Review of a minibinder against a SigE family RNA polymerase sigma factor

The target is a SigE family RNA polymerase sigma factor from Micromonospora sonneratiae, possibly one domain of it. Sigma factors direct bacterial RNA polymerase to promoters. No measured affinities support this review: structures and binding outcomes alike are computed predictions.

Target sequence: MADEQYPGLREFIAARGQALSRAAYLLTGDHGLAEDLVQSAMMRVLRHWKKMGDTGPEAYVRRIIYHLYLSRRRRRRVPELLTARVPELATTDPYLASTLRISLDRALTALSPRQRAVLVLRYYEDLTEADAAAVLNCSVGAVKRYAHEGLARLRQVAPHLVDFAPVVEKVGR

Starting design, a 66-residue minibinder: MRMEELIARLKKIFEKYGLSEEEYESIKSFLQSIAAEDEYGEANAKFLISILEALLEEKEEEEEEQ

Structure prediction before any mutation:
Amino acid sequence: MADEQYPGLREFIAARGQALSRAAYLLTGDHGLAEDLVQSAMMRVLRHWKKMGDTGPEAYVRRIIYHLYLSRRRRRRVPELLTARVPELATTDPYLASTLRISLDRALTALSPRQRAVLVLRYYEDLTEADAAAVLNCSVGAVKRYAHEGLARLRQVAPHLVDFAPVVEKVGR
Amino acid sequence: MRMEELIARLKKIFEKYGLSEEEYESIKSFLQSIAAEDEYGEANAKFLISILEALLEEKEEEEEEQ
Repeated sequence: MADEQYPGLREFIAARGQALSRAAYLLTGDHGLAEDLVQSAMMRVLRHWKKMGDTGPEAYVRRIIYHLYLSRRRRRRVPELLTARVPELATTDPYLASTLRISLDRALTALSPRQRAVLVLRYYEDLTEADAAAVLNCSVGAVKRYAHEGLARLRQVAPHLVDFAPVVEKVGR
Repeated sequence: MRMEELIARLKKIFEKYGLSEEEYESIKSFLQSIAAEDEYGEANAKFLISILEALLEEKEEEEEEQ
């Protein structure tokens, strides 16, 4: 019954469901919120499943996930949570992993929702700037700007993510 | 993405930018640790490596423009 109404749905979920859940987790930083986003997006895609045919249900689900994420962040006044301060790294210490985890979590929280969305689309999902722009319904120029600003913000709030990268001119001559 | 591929990408960063062996081993251990924590760990590890590559590429472009 569901297979006749939703041809290819089970195959799509089996092939792409985990990847979409992982992207939703990187957006929200929360297992439960990520599940809620994916469930909400899937409920919306079912209403249009037959119209999509073979034409990219993943792109449509992705668009819904990102727009729901952005919409929910716009409705809530979340104080800009921030601190440029991160715990000092100990390079051979067993606590290094939890220190870097805390730094990553804080860094991602410091991004605006659009900066975080663009970084996940570009650097986790490996979408082109044009494809990310289509997902977010914005210009390619806006994608470039959000990515640049997002990376600059990460440098500010989590310098430990880049402290191990030496200056190129010293190595390259 | 497989953890072996992420480690190979980290090794290329190490070789290109001259990181110390201690720095490389520390970051490799960190990536392996987060990748093993839960079902999202590999996604976190991939994202971190991709962000690091992007930061280093942006720095190279700025230096070439000057």

The starting design sits on the target mainly through its third helix. There Phe47 is buried among target Leu26, Leu108, Leu119, Val120, Tyr123 and Tyr124, with Ile51, Ala54 and Leu55 continuing the greasy strip towards Leu151 and Leu154. Tyr40 lies at one end, near target Arg22, Tyr25 and His31. Polar contacts edge the strip: Lys46 pairs with target Asp126, and Glu58 with Arg155. The second helix adds Ile27 and Phe30, which face target Phe164 and Leu100, and Glu37, which forms a salt bridge with Arg101.

1. The first candidate puts aspartate in place of Phe47, the aromatic residue at the centre of helix 3 that fills the pocket described above. It is expected to be a much weaker binder, and the working design stands. The model gives Asp47 no reliable placement, so its contacts cannot be read. The likely reason is that a small, charged side chain suits a greasy pocket badly.

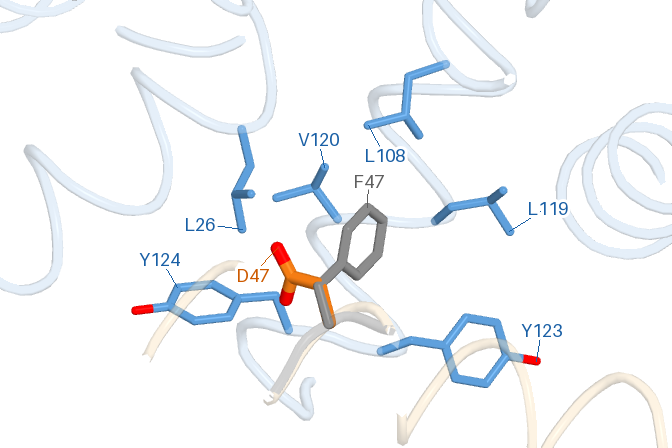
Aspartate in place of Phe47, laid onto the earlier design's pose, with the old side chain gray, the new one orange and target Leu26, Leu108, Leu119, Val120, Tyr123 and Tyr124 blue. Dashes in these pictures mark polar contacts in a single prediction; the text counts only contacts that most of the models share.

2. Next comes isoleucine in place of Leu52, a helix 3 residue resting against target Phe164. The change is predicted neither to strengthen nor to weaken binding noticeably, so it is not carried forward. Ile52 still touches Phe164, as might be expected from two greasy side chains of equal size.

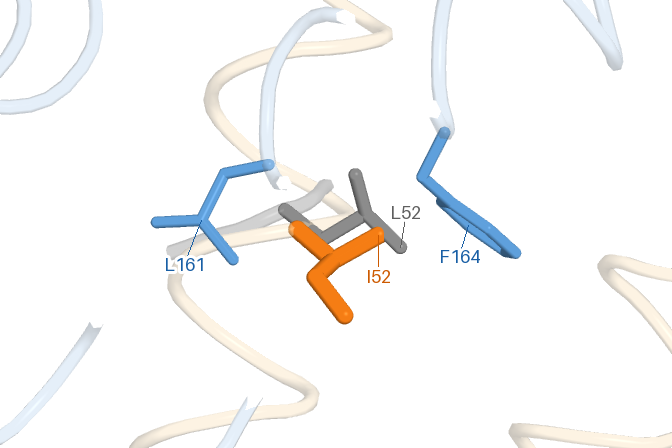
Isoleucine in place of Leu52, near target Leu161 and Phe164.

3. This candidate has arginine in place of Glu63, near the end of helix 3, where the glutamate only grazes target Val167. Affinity is expected to stay about the same, and the working design is kept. Arg63 merely grazes Val168 instead. Reversing the charge probably matters little where the side chain has no firm partner.

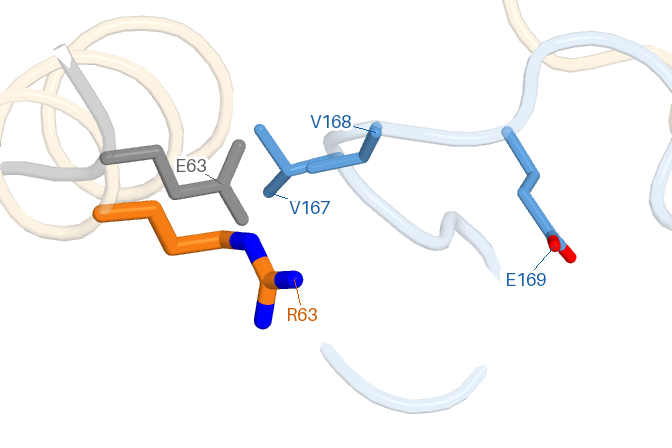
Arginine in place of Glu63, near target Val167, Val168 and Glu169.

4. Lysine in place of Glu37 reverses the charge at the helix 2 position that forms a salt bridge with target Arg101. The complex is predicted to be about as stable as before, and the change is dropped. Lys37 makes no lasting contact with the target, and Leu56 loses its touch on Ala165. The salt bridge perhaps contributes little overall, since losing it costs nothing visible.

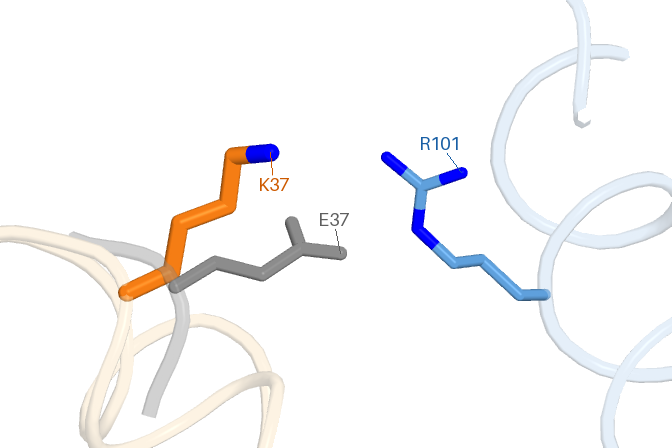
Lysine in place of Glu37, near target Arg101.

5. Isoleucine in place of Tyr17 changes a helix 1 residue that lies only loosely against target Pro166 and Val168. The candidate is expected to bind about as well as the working design, which remains in place. Ile17 now rests on Phe164, while Leu56 loses Ala165. One greasy contact gained and another lost may roughly cancel.

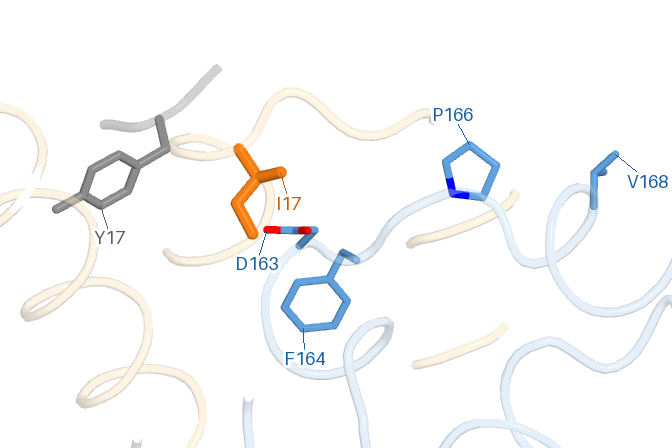
Isoleucine in place of Tyr17, near target Asp163, Phe164, Pro166 and Val168.

6. Three helix 3 changes arrive together: valine in place of Tyr40, methionine in place of Asn44 and isoleucine in place of Ser50. Tyr40 packs against target Ser21, Arg22, Tyr25 and His31; Asn44 lightly touches Tyr25 and Leu26; Ser50 packs on Tyr123 and its side chain hydrogen-bonds to that residue's backbone. The trio is predicted to weaken binding greatly and is set aside. None of the new side chains is placed reliably. Losing Tyr40's aromatic ring and Ser50's polar group may both hurt, but the shares cannot be separated.

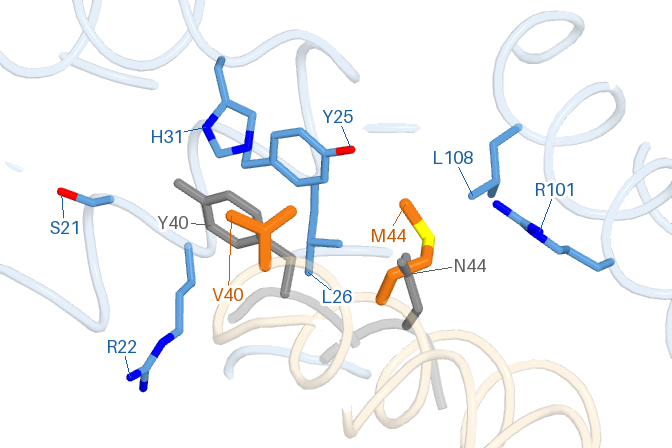
Valine in place of Tyr40 and methionine in place of Asn44, near target Ser21, Arg22, Tyr25, Leu26, His31, Arg101 and Leu108.

7. Glutamate in place of Gly18 adds a charged side chain to the loop between helices 1 and 2, where the glycine just brushes target Pro166. No real shift in affinity is expected, and the working design carries on. Glu18 finds no stable partner on the target, which fits the flat result.

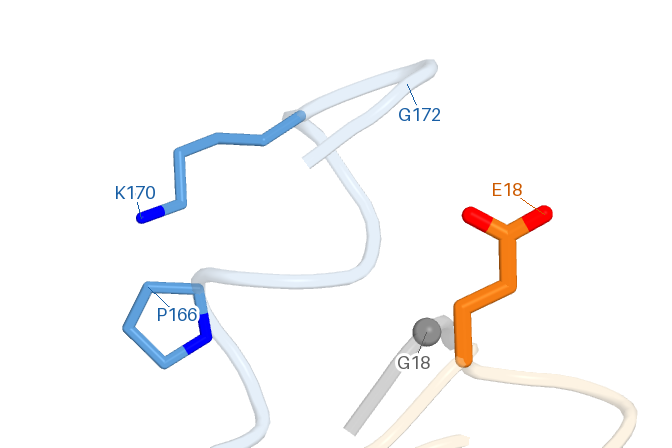
Glutamate in place of Gly18, near target Pro166, Lys170 and Gly172.

8. Glutamine in place of Glu62 removes a charge late in helix 3, at a residue with no settled contact to the target. The candidate is predicted to match the working design, so nothing is carried forward. Gln62 makes only a faint contact with target His148, too little to suggest any gain.

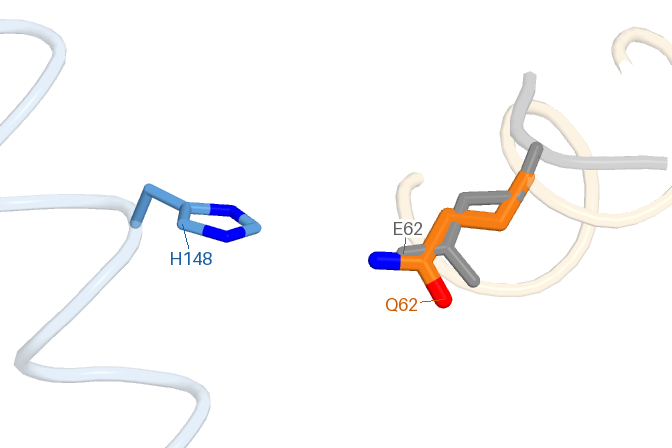
Glutamine in place of Glu62, near target His148.

9. Methionine in place of Ile27 alters the helix 2 residue that packs on target Phe164. It is expected to be a stronger binder, and it becomes the working design. Met27 now packs on Leu161, while binder residues Phe14 and Tyr17 come to rest on Phe164 and Phe30 reaches Leu104; Leu56 loses Ala165. The longer side chain probably reaches greasy surface that isoleucine does not.

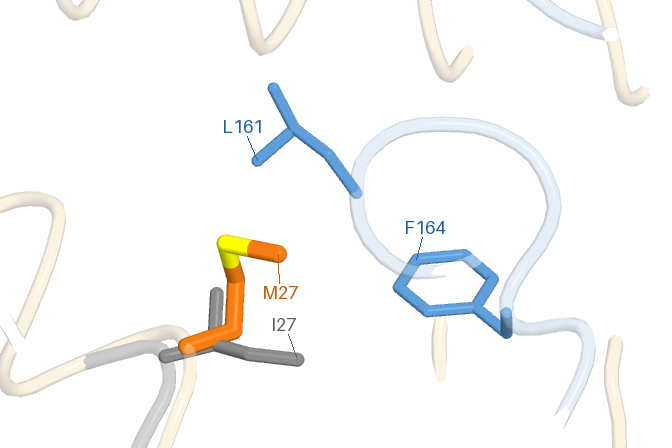
Methionine in place of Ile27, near target Leu161 and Phe164.

10. On the Met27 design, three helix 3 changes come together: lysine in place of Asn44, leucine in place of Phe47 and valine in place of Leu55. Asn44 grazes target Tyr25, Leu26 and Arg101; Phe47 fills the central pocket; Leu55 packs on Leu151, Arg155 and Val162. The set is predicted to strengthen binding and is carried forward whole. Lys44 packs on Tyr25 and forms a salt bridge with Asp105, Leu47 keeps Leu26, Leu108 and Tyr123, and Val55 keeps all three of its neighbours. The new pairing of opposite charges is a plausible contributor, though no single change can be credited.

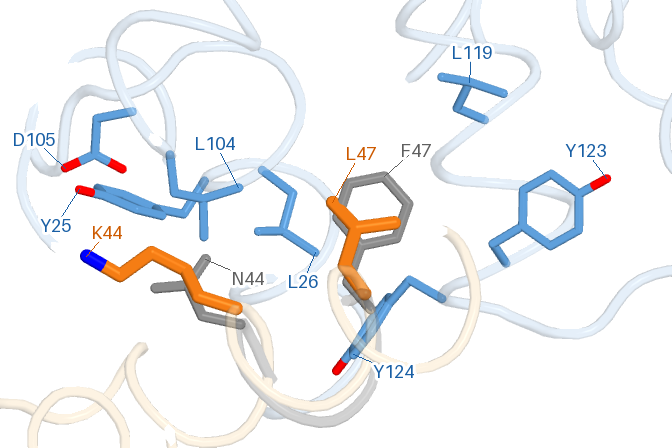
Lysine in place of Asn44 and leucine in place of Phe47, near target Tyr25, Leu26, Leu104, Asp105, Leu119, Tyr123 and Tyr124.

11. Glutamine in place of Lys59 removes a positive charge from helix 3. The lysine packs on target Arg155, forms a salt bridge with Asp163 and hydrogen-bonds to the backbone of Phe164. Binding is predicted to hold steady, and the working design is unchanged. Gln59 keeps only Arg155, and some helix 2 contacts around Arg101 disappear too. These losses would suggest a penalty, so the contacts do not explain the result.

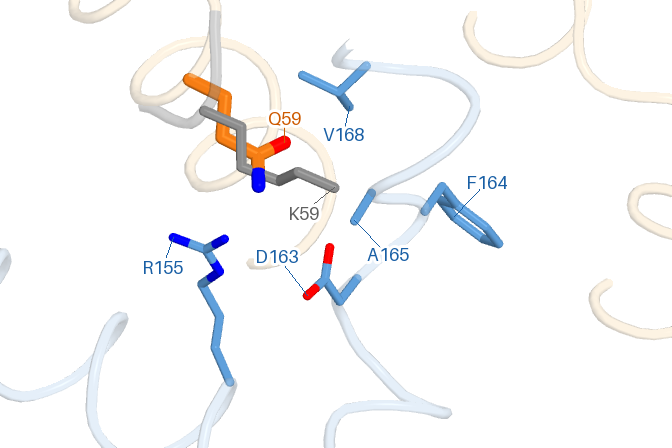
Glutamine in place of Lys59, near target Arg155, Asp163, Phe164, Ala165 and Val168.

12. Histidine in place of Lys46 affects a helix 3 residue that packs on target Tyr124, hydrogen-bonds to its backbone and forms a salt bridge with Asp126. The complex is expected to be neither stabilized nor destabilized to any clear degree, and the lysine stays. His46 keeps the packing on Tyr124 but loses both polar contacts. Aromatic contact with the tyrosine may make up for them.

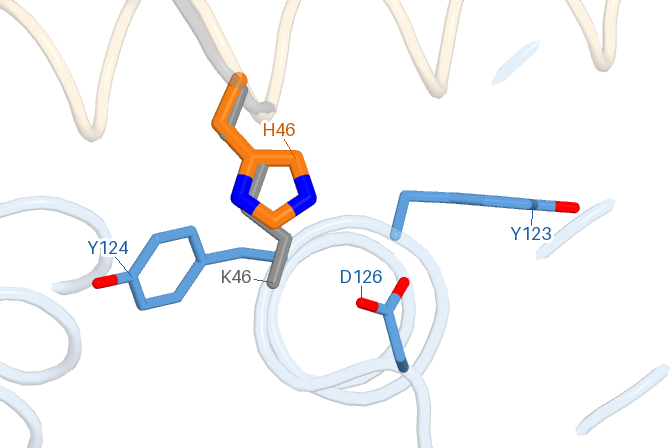
Histidine in place of Lys46, near target Tyr123, Tyr124 and Asp126.

13. Alanine in place of Glu37 trims the helix 2 side chain that packs on and pairs with target Arg101. Affinity is expected to be essentially unchanged, and the candidate is not adopted. Ala37 has no lasting contact, and Phe30 also loses Arg101. As with lysine here, the salt bridge seems dispensable.

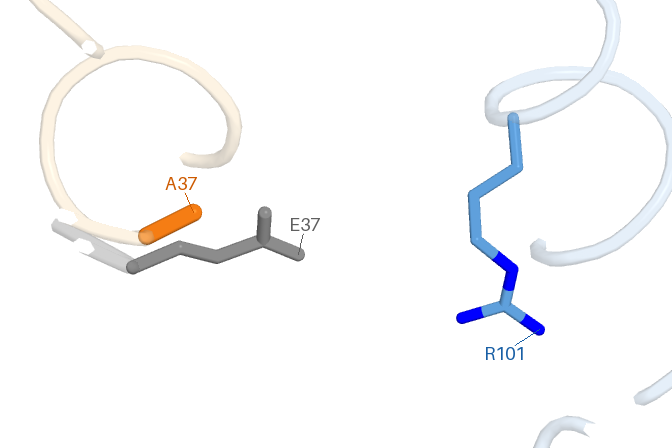
Alanine in place of Glu37, near target Arg101.

14. Aspartate in place of Glu62 keeps the charge but shortens the side chain, which in the current working design forms a salt bridge with target Arg155. The candidate is predicted to bind about equally well, leaving the working design as it was. Asp62 makes no steady contact, probably because it is too short to keep the pairing, whose loss seems to matter little.

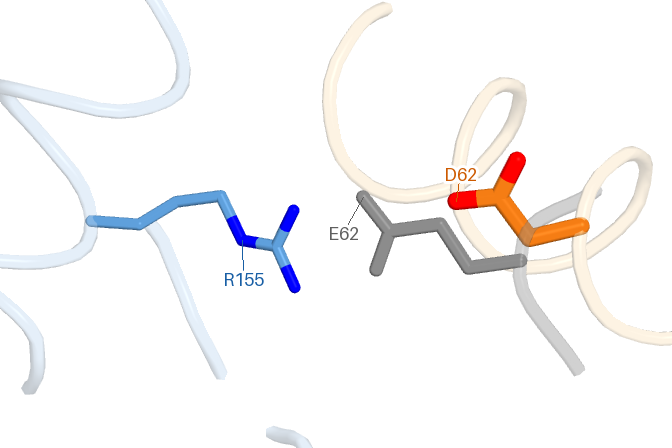
Aspartate in place of Glu62, near target Arg155.

15. Phenylalanine in place of Ala43 puts a large ring on helix 3, where the small alanine nestles against target Arg22, Leu26 and Tyr124. This is expected to reduce affinity, and alanine stays. Phe43 still touches Arg22 and Tyr124 but not Leu26, and Phe30 loses Leu100 and Arg101. The ring is probably too bulky for a close-fitting spot.

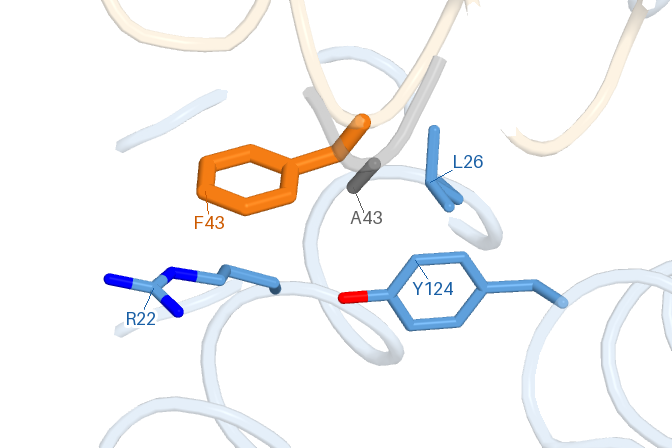
Phenylalanine in place of Ala43, near target Arg22, Leu26 and Tyr124.

16. Asparagine in place of Ser50 swaps one polar helix 3 side chain for a larger one, at the position that packs on target Tyr123 and hydrogen-bonds to its backbone. The change is predicted to stabilize the complex, and it joins the working design. Asn50 keeps both contacts. Elsewhere, Phe14 rests on Phe164, and the backbones of Gly18 and target Val167 hydrogen-bond. The contacts at position 50 itself do not explain the gain.

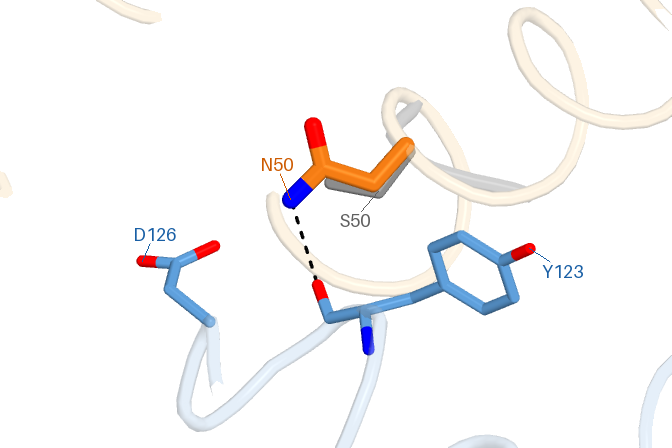
Asparagine in place of Ser50, near target Tyr123 and Asp126.

17. Three more helix 3 changes come as a set: serine in place of Tyr40, glutamine in place of Leu48 and aspartate in place of Lys59. Tyr40 packs on target Arg22, Tyr25 and His31 and hydrogen-bonds to His31; Leu48 packs on Leu161; Lys59 pairs with Asp163 and hydrogen-bonds to the backbone of Phe164, though it lies close to the like-charged Arg155. The set is predicted to weaken binding, so the working design stands. Ser40 keeps only Tyr25, Gln48 adds a hydrogen bond to the backbone of Leu161, and Asp59 pairs with Arg155. The loss of the large aromatic side chain at 40 is a likely cause, but the set does not isolate it.

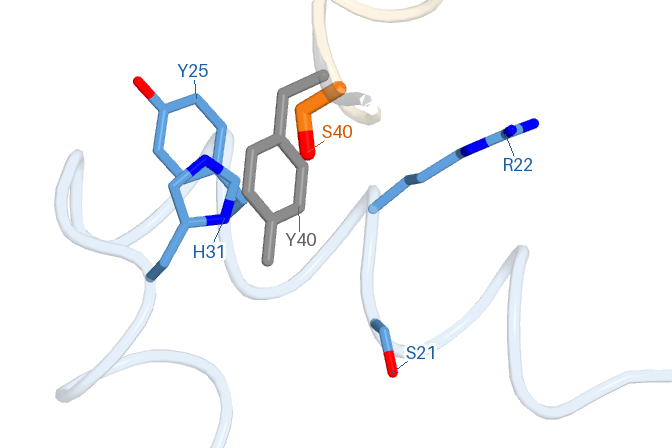
Serine in place of Tyr40, near target Ser21, Arg22, Tyr25 and His31.

The best design overall is the one with Met27, Lys44, Leu47, Asn50 and Val55, and it is predicted to bind far more strongly than the starting design.

Final design: MRMEELIARLKKIFEKYGLSEEEYESMKSFLQSIAAEDEYGEAKAKLLINILEAVLEEKEEEEEEQ

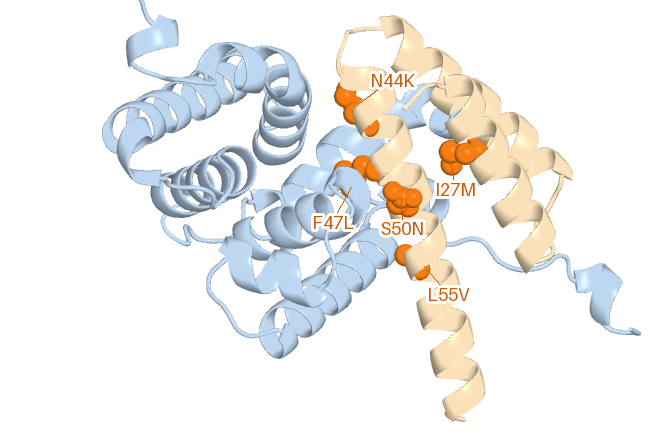
The whole final complex, with the target pale blue, the binder pale orange and the side chains that differ from the start shown as orange spheres.

What this target wants from a binder, as far as the predictions favor anything, is a helix with a greasy face and selected polar contacts. Position 47 carries the centre and needs a greasy side chain: phenylalanine and leucine both serve, while aspartate is heavily penalized. Position 43 should stay small. Position 50 favors a polar side chain, asparagine over serine; isoleucine appears only in a failed set. Position 27 favors methionine over isoleucine. At 40, tyrosine is the safe choice, since both sets that remove it do worse, though neither proves the point alone. Lysine at 44, facing target Asp105, and valine at 55 belong to a successful set and are reasonable to keep, with their separate worth unknown.

Other positions are forgiving. Changes at 17, 18, 37, 52, 62 and 63 make little predicted difference, as do histidine at 46 and glutamine at 59, so a salt bridge at the rim is no guarantee of a gain. The main things to avoid are a charge in the central pocket and a bulky ring at 43.